Mutating a minibinder against a Mycobacteriales stress-response A/B barrel domain-containing protein

Target sequence: MPVIHVVTFTFAPDVADEVMADLGAALDDFAPRTGAIRYYHGPDIGVRDGNAHYAVTAVFEGRNAFLDYISDPEHLRLIRDKVAPHLQSRSAVQFDVAPDGFNSPRDAAVFGSAR

Starting binder: GNIELYIKETKDSKGETLYLVAFRFNGREMSVFVSDDYDEVYDKLEEYRRDPELFRADVDFVHAF

Predicted structure:
């Protein structure tokens, strides 16, 4: 059963723009090795005050693929080096999505159970 | 708890050696700390052995990403 992972980061108030750029570059480099079906990340687009600063969202084939991702040595190093030193808070959730449980007709046509 | 900690040697995608503070949970080997410096990993392992609450907090932190 596919798993959707969502995490947001809020960095310390005086964090330099280079921190988020460096994180983004590291995530771009790592993305092909995550085992995710989809792997998206980026800074908040800045249209509302009070939002988190940066997010990762990803789709994994199942819980085992997600658990492999969070235990991956390169993932741990990325968190230690690029995230933890600057992090004020984070919020995360993982939830199951049935293979044909899409809420959009467009997504159902692309990811439907006929595959 | 009763979780046993150990050091594991592995390689990154570029072939560079990494050391992990590792443990087993539900039949799966998991990790909580990584460095290319063995002594740093050894010191972290001993710190976790002295402070199980810190270990649990660090597992929760890294596994939320």

All structures here were computed, and each mutation's effect was inferred from those predictions rather than measured.

The first mutant, E53K, reversed a charge on the binder's second helix, where the glutamate had no steady target contact. The prediction was essentially unchanged. The lysine found no partner either, and the starting design remained the running best.

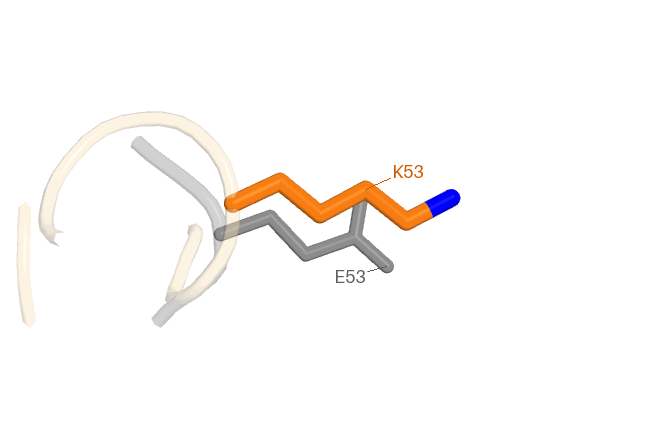
E53K, with no target residue near enough to draw; close-ups show old side chains in gray, new ones in orange and target residues in blue. Dashes in these pictures mark polar contacts in a single prediction; a bond that most other predictions lack is treated as absent in the text.

S13H replaced a loop serine that hydrogen-bonded to target R33 and E74 and packed against R33. It gave a predicted gain and became the running best. The histidine packed against both residues and hydrogen-bonded to E74 through side chain and backbone, so its larger polar ring probably covered this patch better.

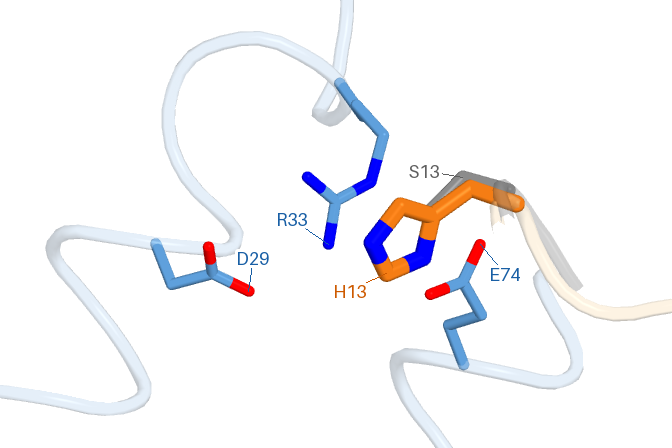
S13H with target D29, R33 and E74.

E29R+F33R changed two residues on the binder's third strand, E29 grazing target S71 and F33 grazing L76 and R80. The pair was expected to hurt and was dropped. Neither arginine gained a contact, and binder F65 lost a backbone hydrogen bond to target Y69. Added positive charge near target R80 may have been unfavorable, though neither mutation was tested alone.

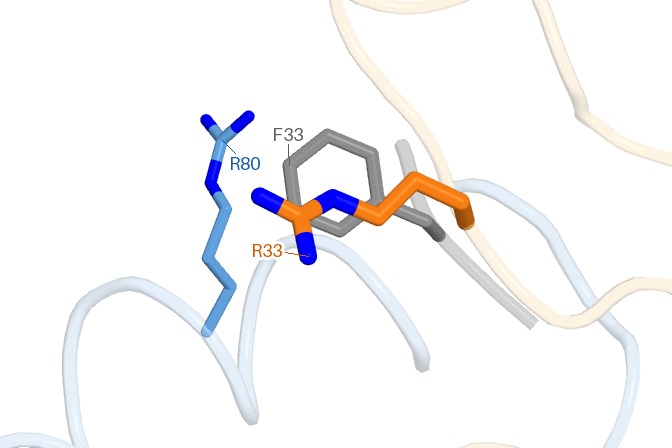
F33R with target R80.

H63L, in the second helix, replaced a histidine that packed against target I70. The predicted outcome hardly moved, and the mutation was not kept. Leucine only brushed I70, and the bond from binder F65 to target Y69 disappeared, suggesting that neither contact was essential by itself.

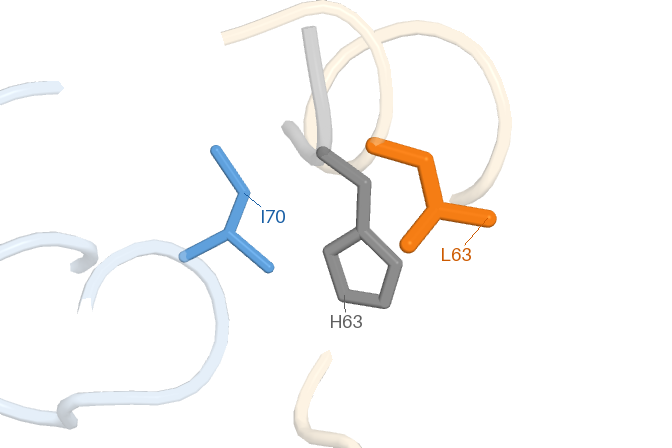
H63L with target I70.

S35E put an acid on the third strand, where serine had lightly touched target R80. A predicted loss followed, and the serine stayed. The glutamate formed salt bridges with target R77 and R80, but binder T10 lost its packing on target P73, and binder D12 its packing on E74 and R77. The new bridges may have come at the expense of the first strand's fit.

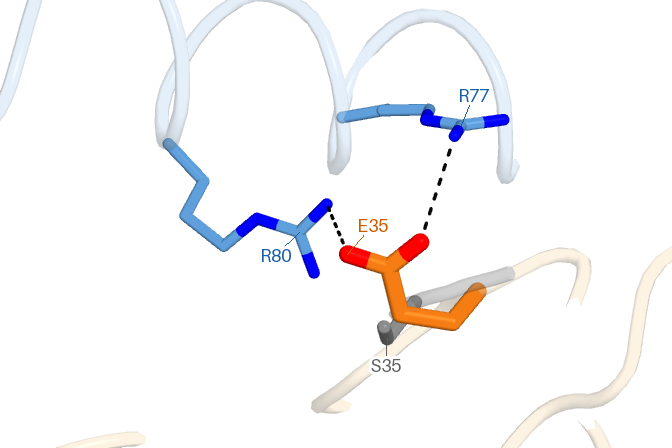
S35E with target R77 and R80.

H13E returned to the loop histidine that lay against target R33 and E74. This mutation was expected to hurt and was discarded. The glutamate sat close to E74, while binder D12 lost its packing on E74 and R77. Repulsion between like charges probably outweighed new packing by binder M30 on target I70 and binder F65 on target V7.

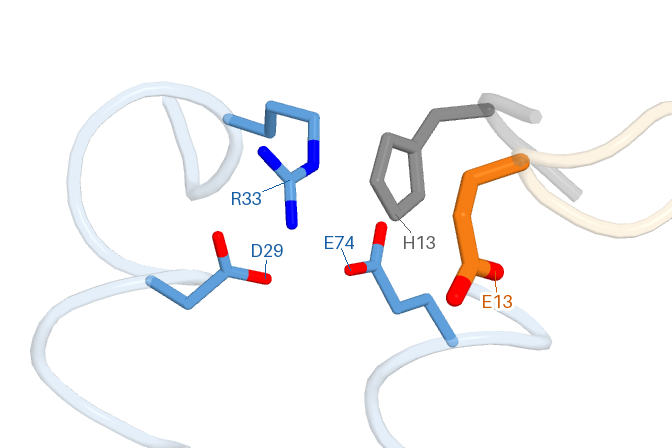
H13E with target D29, R33 and E74.

L18I+F61M altered a second-strand leucine resting on target R77 and a second-helix phenylalanine resting on A84, L87 and R90. The prediction stayed about level, so the running best stood. Isoleucine packed on P73 instead, and methionine retained only L87. Binder T10 and D12 lost packing while binder F65 reached target V7, so the changes may have offset one another.

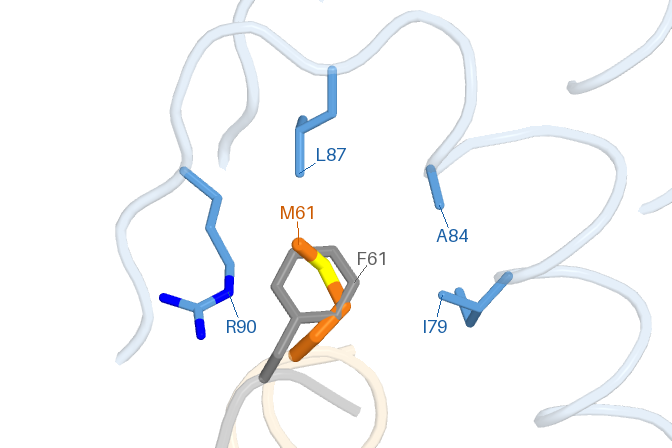
F61M with target I79, A84, L87 and R90.

E16Q+S31A changed a second-strand glutamate with no steady contact and a third-strand serine at the edge of target S71 and L76. The result was a predicted gain, and both were carried forward. Q16 hydrogen-bonded to target R77, while A31 remained in light contact with the serine's neighbors. The new bond was a plausible cause, but the pairing left the credit unassigned.

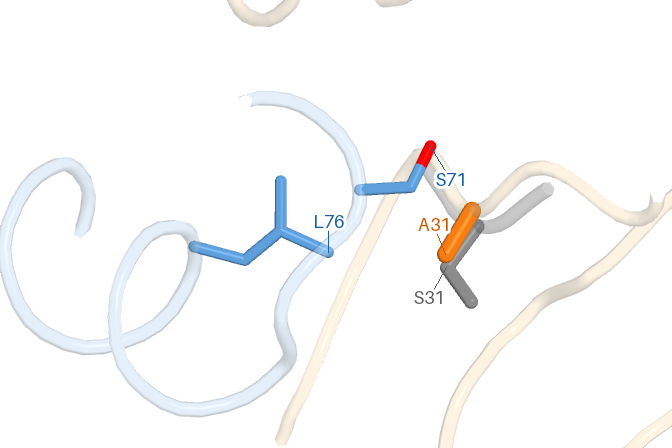
S31A with target S71 and L76.

L20K+V62I changed two hydrophobic residues, second-strand L20 on target P73 and second-helix V62 on target L76. The predicted loss was large, and the mutant was dropped. No reliable binding arrangement emerged, so its contacts could not be read. A charge at a nonpolar contact or extra bulk against L76 could each have been responsible.

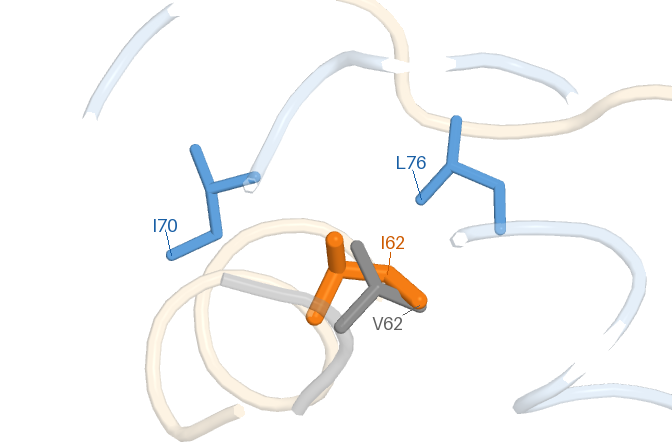
V62I with target I70 and L76.

D12N+E29G removed two binder acids. First-strand D12 had packed on target E74 and R77 and formed a salt bridge with R77, while E29 had only skimmed S71. The pair was expected to hurt and was not kept. N12 retained only the E74 packing, and G29 had no steady contact. Binder H13 lost its backbone bond to E74, and binder Q16 its bond to R77. Binder D36 picked up a salt bridge with R77, apparently without making up for the disrupted network.

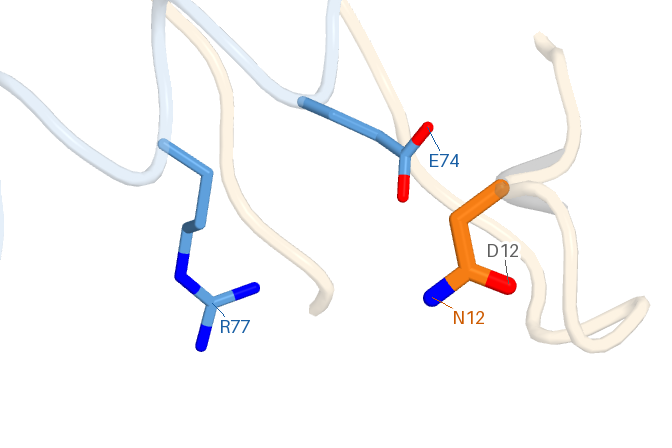
D12N with target E74 and R77.

D12N+L18M combined the same replacement of the bridging aspartate with a change to the leucine on target R77. This brought a large predicted loss and was also discarded. Methionine still packed on R77, but N12 hardly reached E74, and the same H13 and Q16 bonds vanished. Both D12N mutants thus pointed to the aspartate as an anchor for its neighbors, although it was never mutated alone.

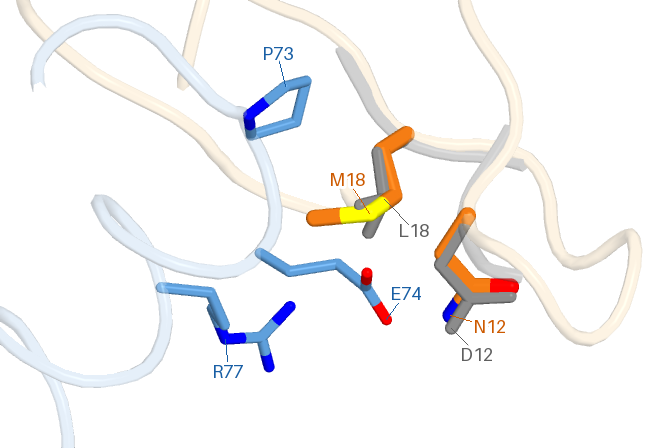
D12N+L18M with target P73, E74 and R77.

F61M+H63L joined two earlier mutations, replacing the rings that packed on target A84 and L87 and on I70, respectively. Together they gave a predicted loss, leaving the running best in place. M61 traded its packing for a backbone hydrogen bond to target R90, and L63 only grazed I70. Binder M30 gained target S71, but binder F65 lost F9, V83 and L87. Each mutation had appeared in a neutral mutant, so removing both rings may have unseated the binder's C-terminus.

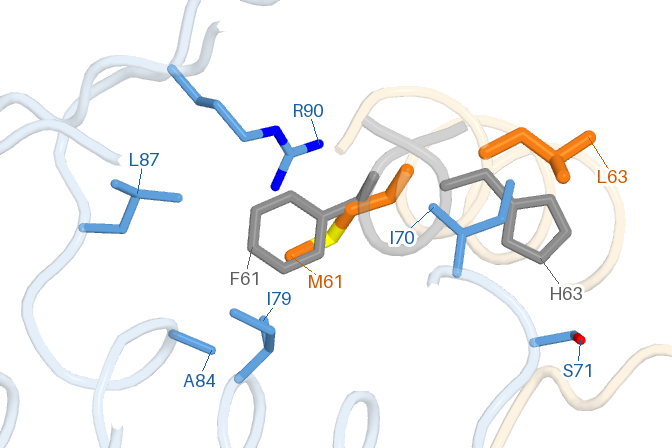
F61M+H63L with target I70, S71, I79, A84, L87 and R90.

R49K swapped one basic residue for another on the first helix, at a position with no steady target contact. It was predicted to be about neutral and was left out. The lysine likewise stayed clear of the target.

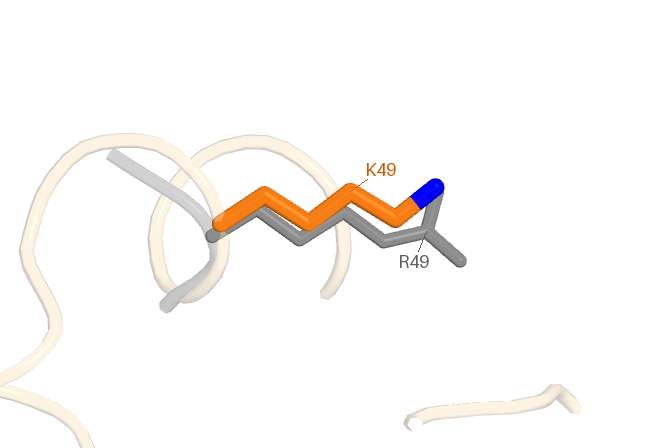
R49K, with no target residue near enough to draw.

L5K+Y6W changed adjacent first-strand residues, neither in steady contact with the target. The pair was expected to help and joined the running best. Neither new side chain engaged the target, so the contacts did not explain the gain.

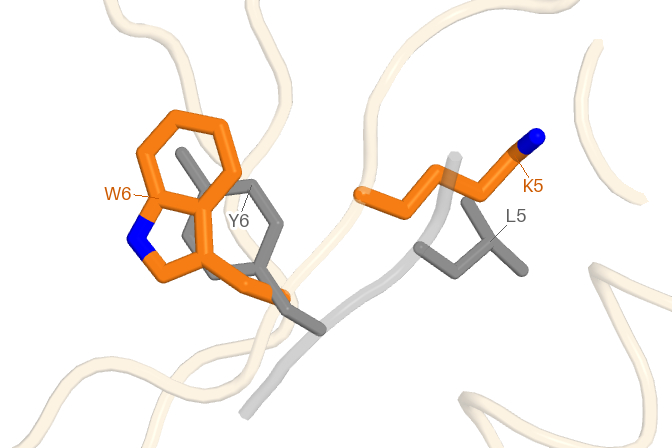
L5K+Y6W, with no target residue near enough to draw.

R28Q+H63N replaced the histidine on target I70 and a third-strand arginine that hydrogen-bonded to N64, packed on N64 and L67, and formed a salt bridge with D68. A large predicted loss resulted, and neither was kept. Both new residues lacked steady contacts, and binder A31 lost its backbone bond to target S71. Since H63L alone had been tolerated, losing R28 seemed the likelier cause, though asparagine at 63 may have contributed.

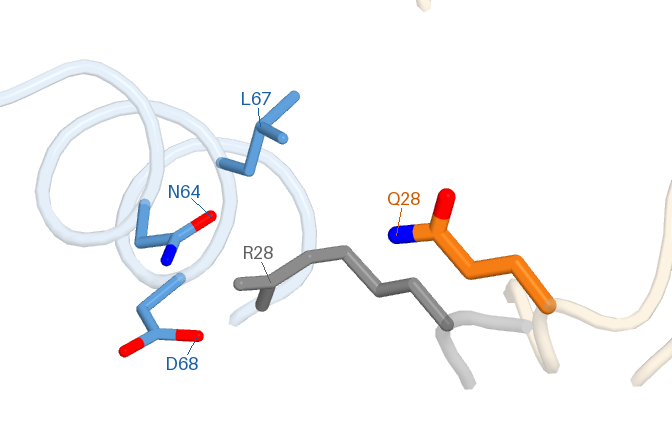
R28Q with target N64, L67 and D68.

V41A+V62A shortened two valines, V41 on the first helix with no steady contact and V62 packed against target L76. The mutant showed a predicted gain and became the running best. A62 only brushed I70 and L76, but binder A31 now packed on target S71, binder F33 packed on R80, and binder F65 made a backbone hydrogen bond to H75. Less bulk at 62 may have let the surfaces settle together, although a role for V41A could not be excluded.

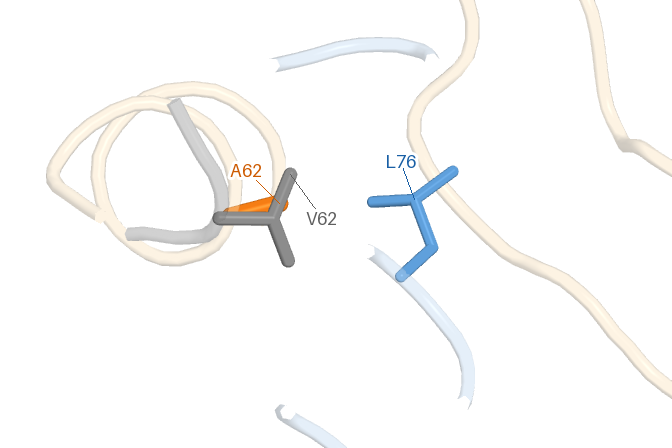
V62A with target L76.

That mutant was the overall best, carrying L5K+Y6W+S13H+E16Q+S31A+V41A+V62A. Its interface was confidently modelled, and its predicted gain over the start was large.

Final binder: GNIEKWIKETKDHKGQTLYLVAFRFNGREMAVFVSDDYDEAYDKLEEYRRDPELFRADVDFAHAF

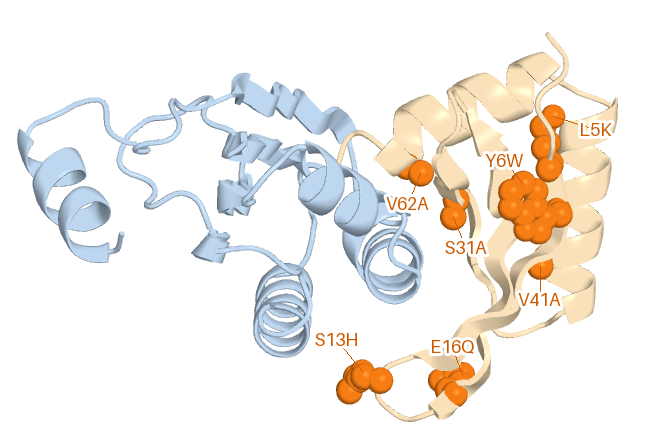
The final complex, with the target pale blue, the binder pale orange and side chains that differ from the start as orange spheres.

Overall, the predictions favored a polar network around target R33, E74 and R77, supplied by an acid at binder position 12, histidine at 13 and glutamine at 16. They favored arginine at 28 facing target N64, L67 and D68, and nonpolar packing from binder L18 and L20 around target P73 and from binder V34 on L76 and R77. Binder E40, never mutated, paired with target R80. At the C-terminus, the favored design kept rings at 61 and 63 around a small residue at 62, while binder F65, also never mutated, packed against target F9, I79, V83, L87 and R90.

The predictions argued against an acid at binder position 13 or 35, even though the latter made new salt bridges. With less certainty, because these mutations came in pairs, they also disfavored removing the charge at 12 or 28, placing lysine at 20 or arginine at 33, enlarging 62, and replacing the rings at 61 and 63 together.